Biochemist: The target is a general stress protein from Bacillales: MTPIVKVYSNDEEIEVNINTLKDQQINAKDVFVLSHDPDRTERIVNQTEVSGINYNRSTVGDEVAKQGSQLREKLQALSISEEDSYEYEELMDQGKVLLIVTDSRARDVL

The starting nanobody, numbered sequentially along its chain, is: DVQLVESGGGLVQAGGSLRLSCAASGFTIDDAIMYWGRQAPGKGREWVSFIGASRGYPAYASSVKGRFTISRDNAKNTLYLQMNNLKPEDTALYYCAKKELENGILTSKSWGQGTQVTVSS

Structural biologist: All structures and binding effects here are predictions that only experiments could confirm.

Biochemist: What does I105D do in the binder's CDR3, where isoleucine rests against target K6?

Structural biologist: Predicted affinity is essentially unchanged, so I105 stays. Aspartate adds a salt bridge to K6, but binder W47 loses target Y86, perhaps offsetting it.

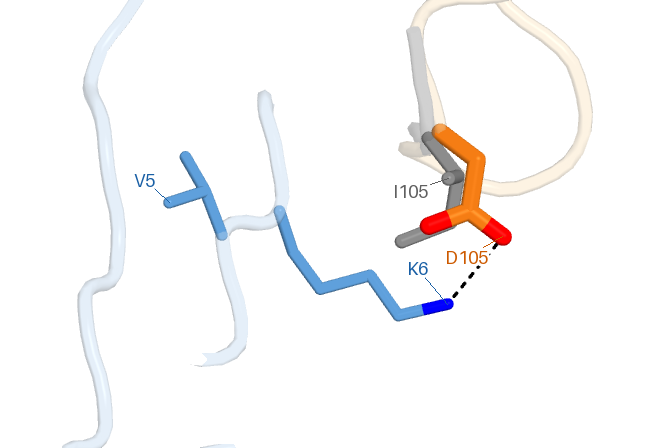
I105D beside target V5 and K6, with the old side chain gray, the new one orange and target residues blue. Throughout, dashed lines are the polar contacts of just the one model drawn; a bond that most other predictions lack is treated as absent in the text.

Biochemist: What about I33Y with G104W? In CDR1, I33 touches target E90 and L91, while G104 in CDR3 hydrogen-bonds to target V7, backbone to backbone.

Structural biologist: That is a large predicted loss. The candidate cannot be placed reliably, so no contacts explain it, and neither substitution can be blamed alone.

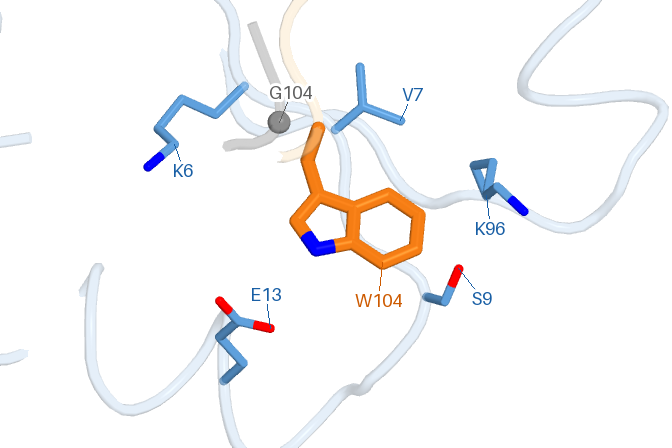
G104W with target K6, V7, S9, E13 and K96.

Biochemist: And K99N with L106R, both in CDR3? K99 forms salt bridges with target E83 and E87, and L106 lies against target E87, Y88 and L91.

Structural biologist: They come out about level by the score and are not kept. N99 hydrogen-bonds to E87, and R106 pairs with target D84 and E87, so the positive charge may simply have moved along the same acidic helix.

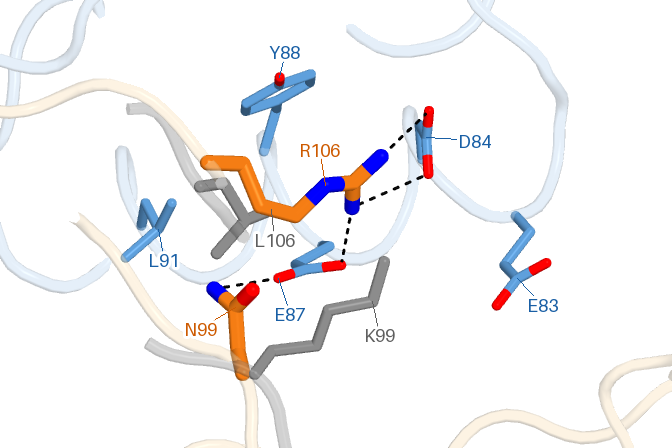
K99N and L106R with target E83, D84, E87, Y88 and L91.

Biochemist: L101 in CDR3 contacts target V7 and L91. How does L101F fare?

Structural biologist: It is predicted to bind far worse. No dependable binding arrangement emerges, though one possibility is that a rigid ring cannot fit where leucine does.

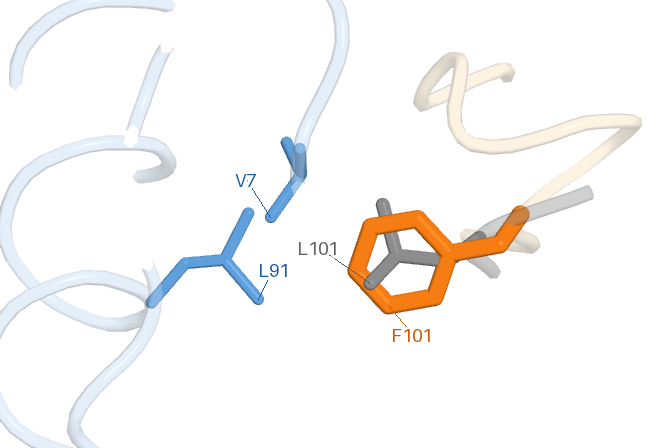
L101F with target V7 and L91.

Biochemist: And L101W, replacing the same leucine against V7 and L91?

Structural biologist: Predicted affinity is again much lower, and the placement is uncertain. Hydrophobic character alone seems insufficient here.

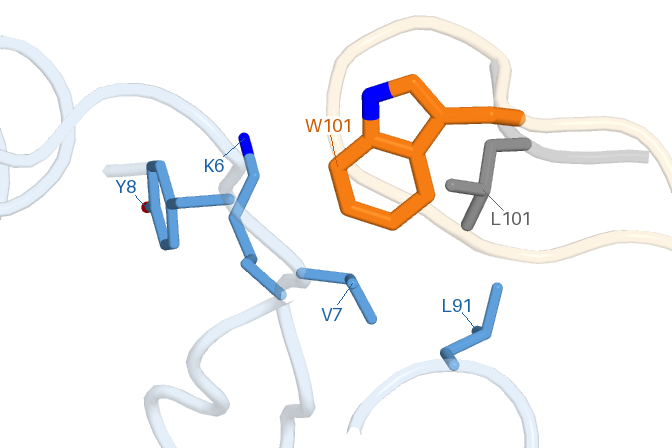
L101W with target K6, V7, Y8 and L91.

Biochemist: What if that leucine changes through L101I, together with Y35D? Y35 in CDR1 only grazes target E83 and E87.

Structural biologist: There is little predicted change, and the working design stands. I101 keeps target V7 and L91, suggesting that a leucine-sized aliphatic group fits. D35 sits near the like charges of E83 and E87, with no evident net cost for the pair.

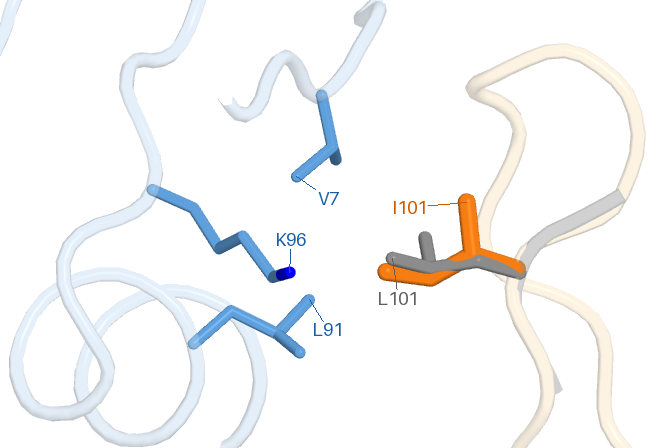
L101I with target V7, L91 and K96.

Biochemist: Back at the binder isoleucine touching target K6, what does I105Y do?

Structural biologist: It gives a predicted gain and becomes the working design. Tyrosine covers target V5 as well as K6, and that broader contact with the strand probably outweighs binder L106 losing target L91.

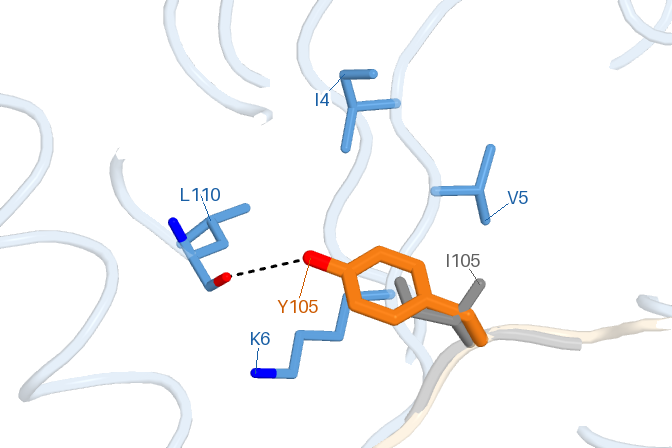
I105Y with target I4, V5, K6 and L110.

Biochemist: Nearby in CDR3, N103 just brushes target K6. What about N103D?

Structural biologist: Predicted binding is about the same, so N103 remains. Aspartate also hardly reaches K6. Binder S54 and R55 gain polar contacts with target E90 and D93, respectively, without apparent benefit.

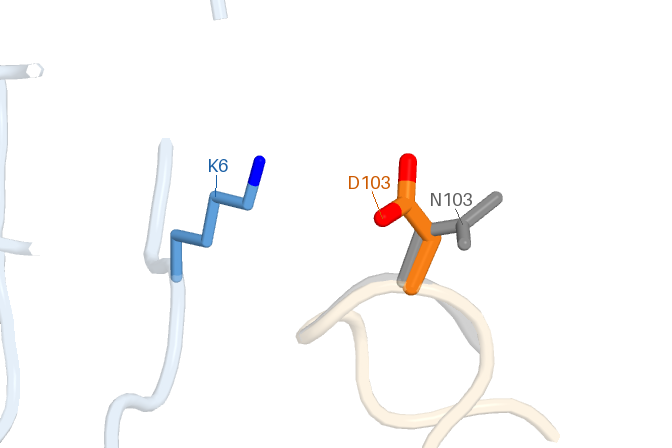
N103D with target K6.

Biochemist: And Y105S, replacing the ring that lies over target V5 and K6?

Structural biologist: This candidate is inferior by the score. Serine hydrogen-bonds to K6, which apparently cannot replace the ring's broad contact.

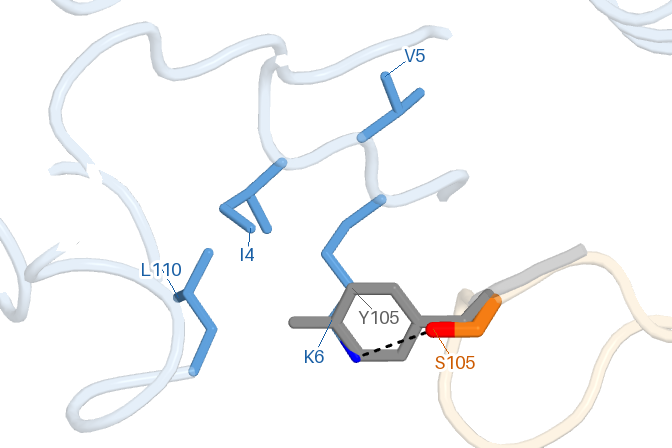
Y105S with target I4, V5, K6 and L110.

Biochemist: How about I33M with S54R? I33 touches target E90 and L91, while S54 in CDR2 has no consistent partner.

Structural biologist: Predicted affinity is much higher, and both join the working design. M33 touches the same residues and R54 finds no lasting contact, so the contacts don't explain the gain. Methionine's flexibility or arginine's charge near an acidic target could help, but neither is tested alone.

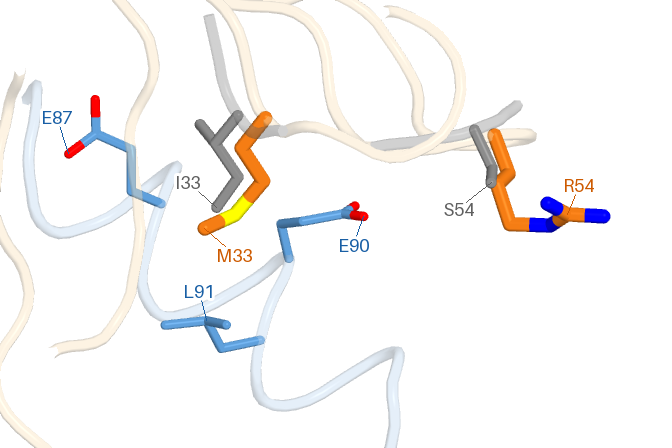
I33M and S54R with target E87, E90 and L91.

Biochemist: What happens with L101M and L106Y? L101 meets target V7 and L91, and L106 now meets target E87 and Y88.

Structural biologist: A large predicted loss follows. M101 retains only V7, Y106 contacts Y88 and L91, and binder K99 loses its salt bridge to target E83. Together, the new shapes may disturb how CDR3 sits against the helix.

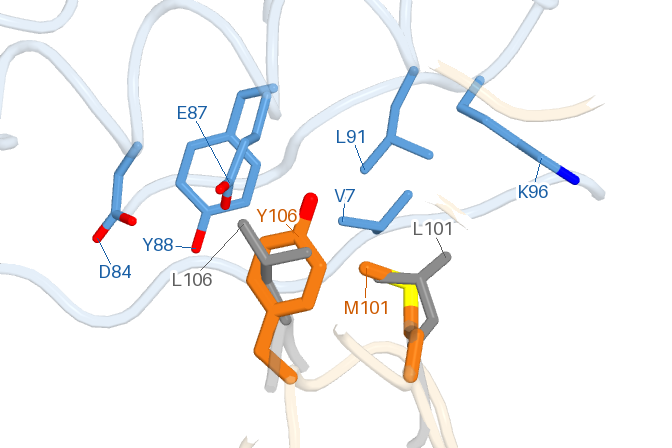
L101M and L106Y with target V7, E87, Y88 and L91.

Biochemist: A59 in CDR2 rests on target Y86. What does A59G do?

Structural biologist: It is predicted to bind worse. Glycine scarcely reaches Y86, suggesting that even alanine's methyl group provides useful packing.

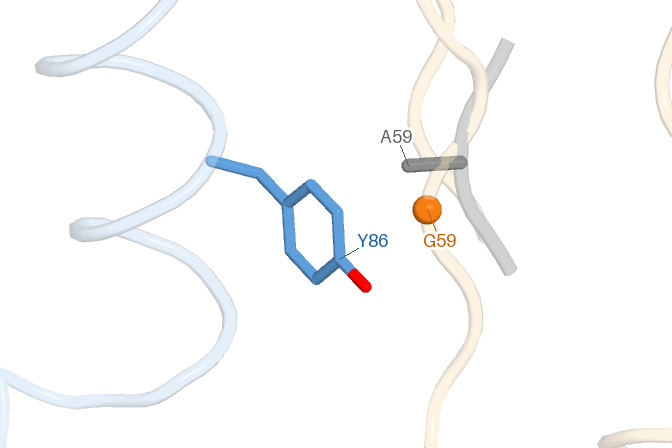
A59G with target Y86.

Biochemist: And A53K, where the CDR2 backbone hydrogen-bonds to target E90?

Structural biologist: Predicted affinity is lower. The backbone bond survives, and K53 gains no salt bridge despite the nearby acid. The contacts offer no clear cause for the loss.

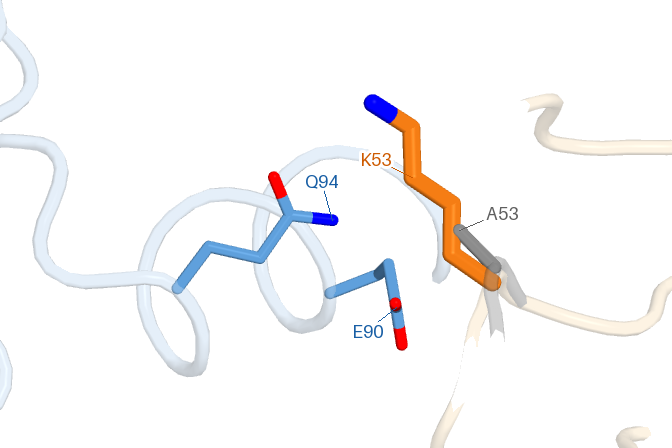
A53K with target E90 and Q94.

Biochemist: F50 in CDR2 now lies against target Y86, E87 and E90. What about F50N?

Structural biologist: It is superior by the score and is carried forward. N50 keeps only Y86, while binder M33 gains Y86 and binder Y35 hydrogen-bonds to E87. The smaller residue may let its neighbours settle better, although M33 loses target L91 and binder K99 loses its salt bridge to E87.

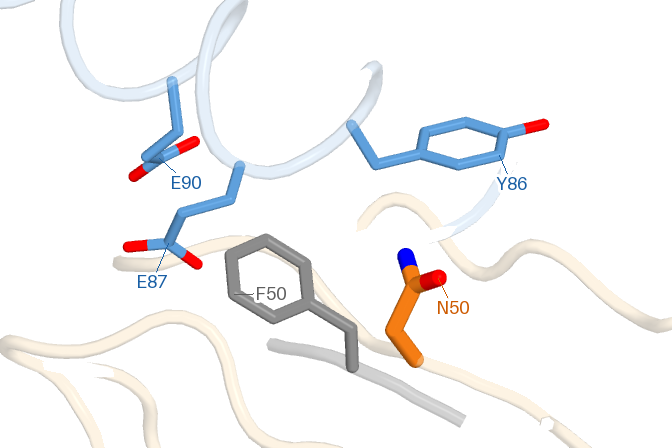
F50N with target Y86, E87 and E90.

Biochemist: How does Y35K with Y105G fare? Y35 contacts target E83 and E87. Y105 covers target V5 and K6 and now hydrogen-bonds to the backbone of target L110.

Structural biologist: The pair is predicted to bind far worse. K35 forms a salt bridge with E83 and G105 a backbone hydrogen bond with V5, but the binder shifts, and its M33 and N50 both lose target Y86. The new polar contacts probably cannot repay the lost packing.

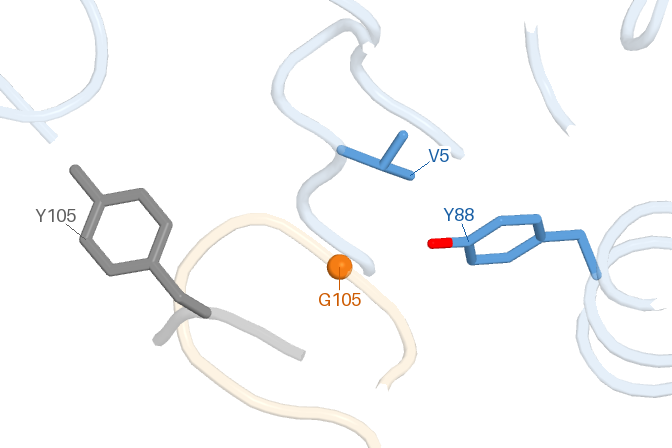
Y105G with target V5 and Y88, the old binder laid onto the new pose.

Biochemist: And M33Y, where methionine touches target Y86 and E90?

Structural biologist: The predicted loss is large. Tyrosine contacts target E87, E90 and L91 and hydrogen-bonds to target Q94, yet neither it nor binder N50 rests against Y86. Giving up that aromatic contact may be the cost.

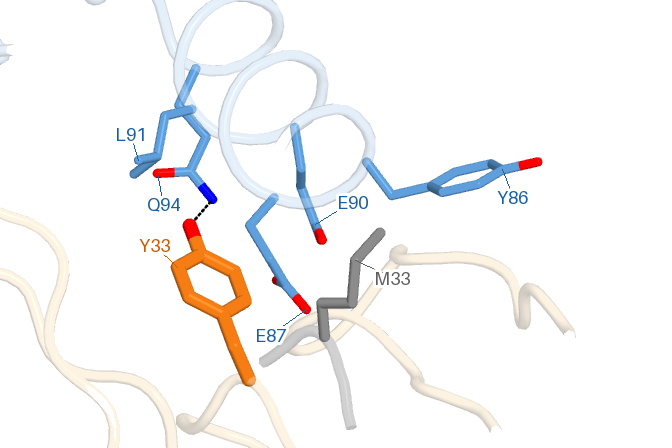
M33Y with target Y86, E87, E90, L91 and Q94.

Biochemist: Which design comes out best overall?

Structural biologist: The one carrying I33M, F50N, S54R and I105Y, which has a confidently modelled interface and is predicted to bind far better than the start: DVQLVESGGGLVQAGGSLRLSCAASGFTIDDAMMYWGRQAPGKGREWVSNIGARRGYPAYASSVKGRFTISRDNAKNTLYLQMNNLKPEDTALYYCAKKELENGYLTSKSWGQGTQVTVSS

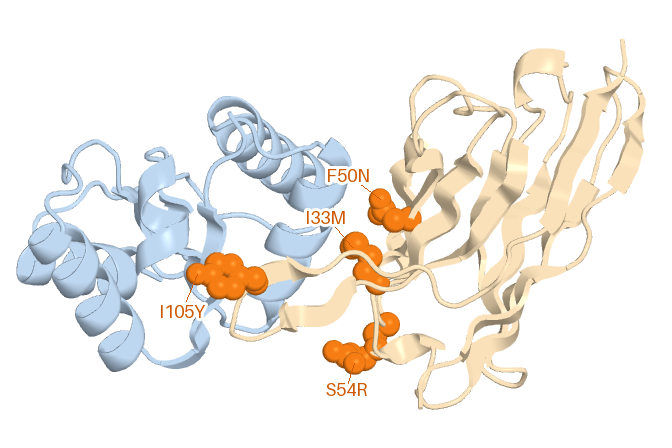
The whole final complex, with the target pale blue, the binder pale orange and the substituted side chains as orange spheres.

Biochemist: So what does this target want from a binder?

Structural biologist: Along the target's strand, the predictions favor tyrosine at binder position 105 over V5 and K6, with binder G104 bonding to the V7 backbone. They also favor leucine, or perhaps isoleucine, at 101 against target V7 and L91.

On the acidic helix, the favored design sets binder Y35, R45 and K99 against the patch formed by target E83, D84 and E87. Binder L106 reaches target Y88, and the backbone of binder A53 holds target E90. Target Y86 is surrounded by binder M33, W47, N50 and A59, with asparagine preferred to phenylalanine at 50. Methionine at 33 shares the credit for its gain with R54.

The predictions argue against aromatic rings at binder positions 33 and 101, lysine at 53, and trimming 59 or 105. Extra salt bridges and hydrogen bonds bring no dependable predicted gain, especially when close packing is lost in exchange.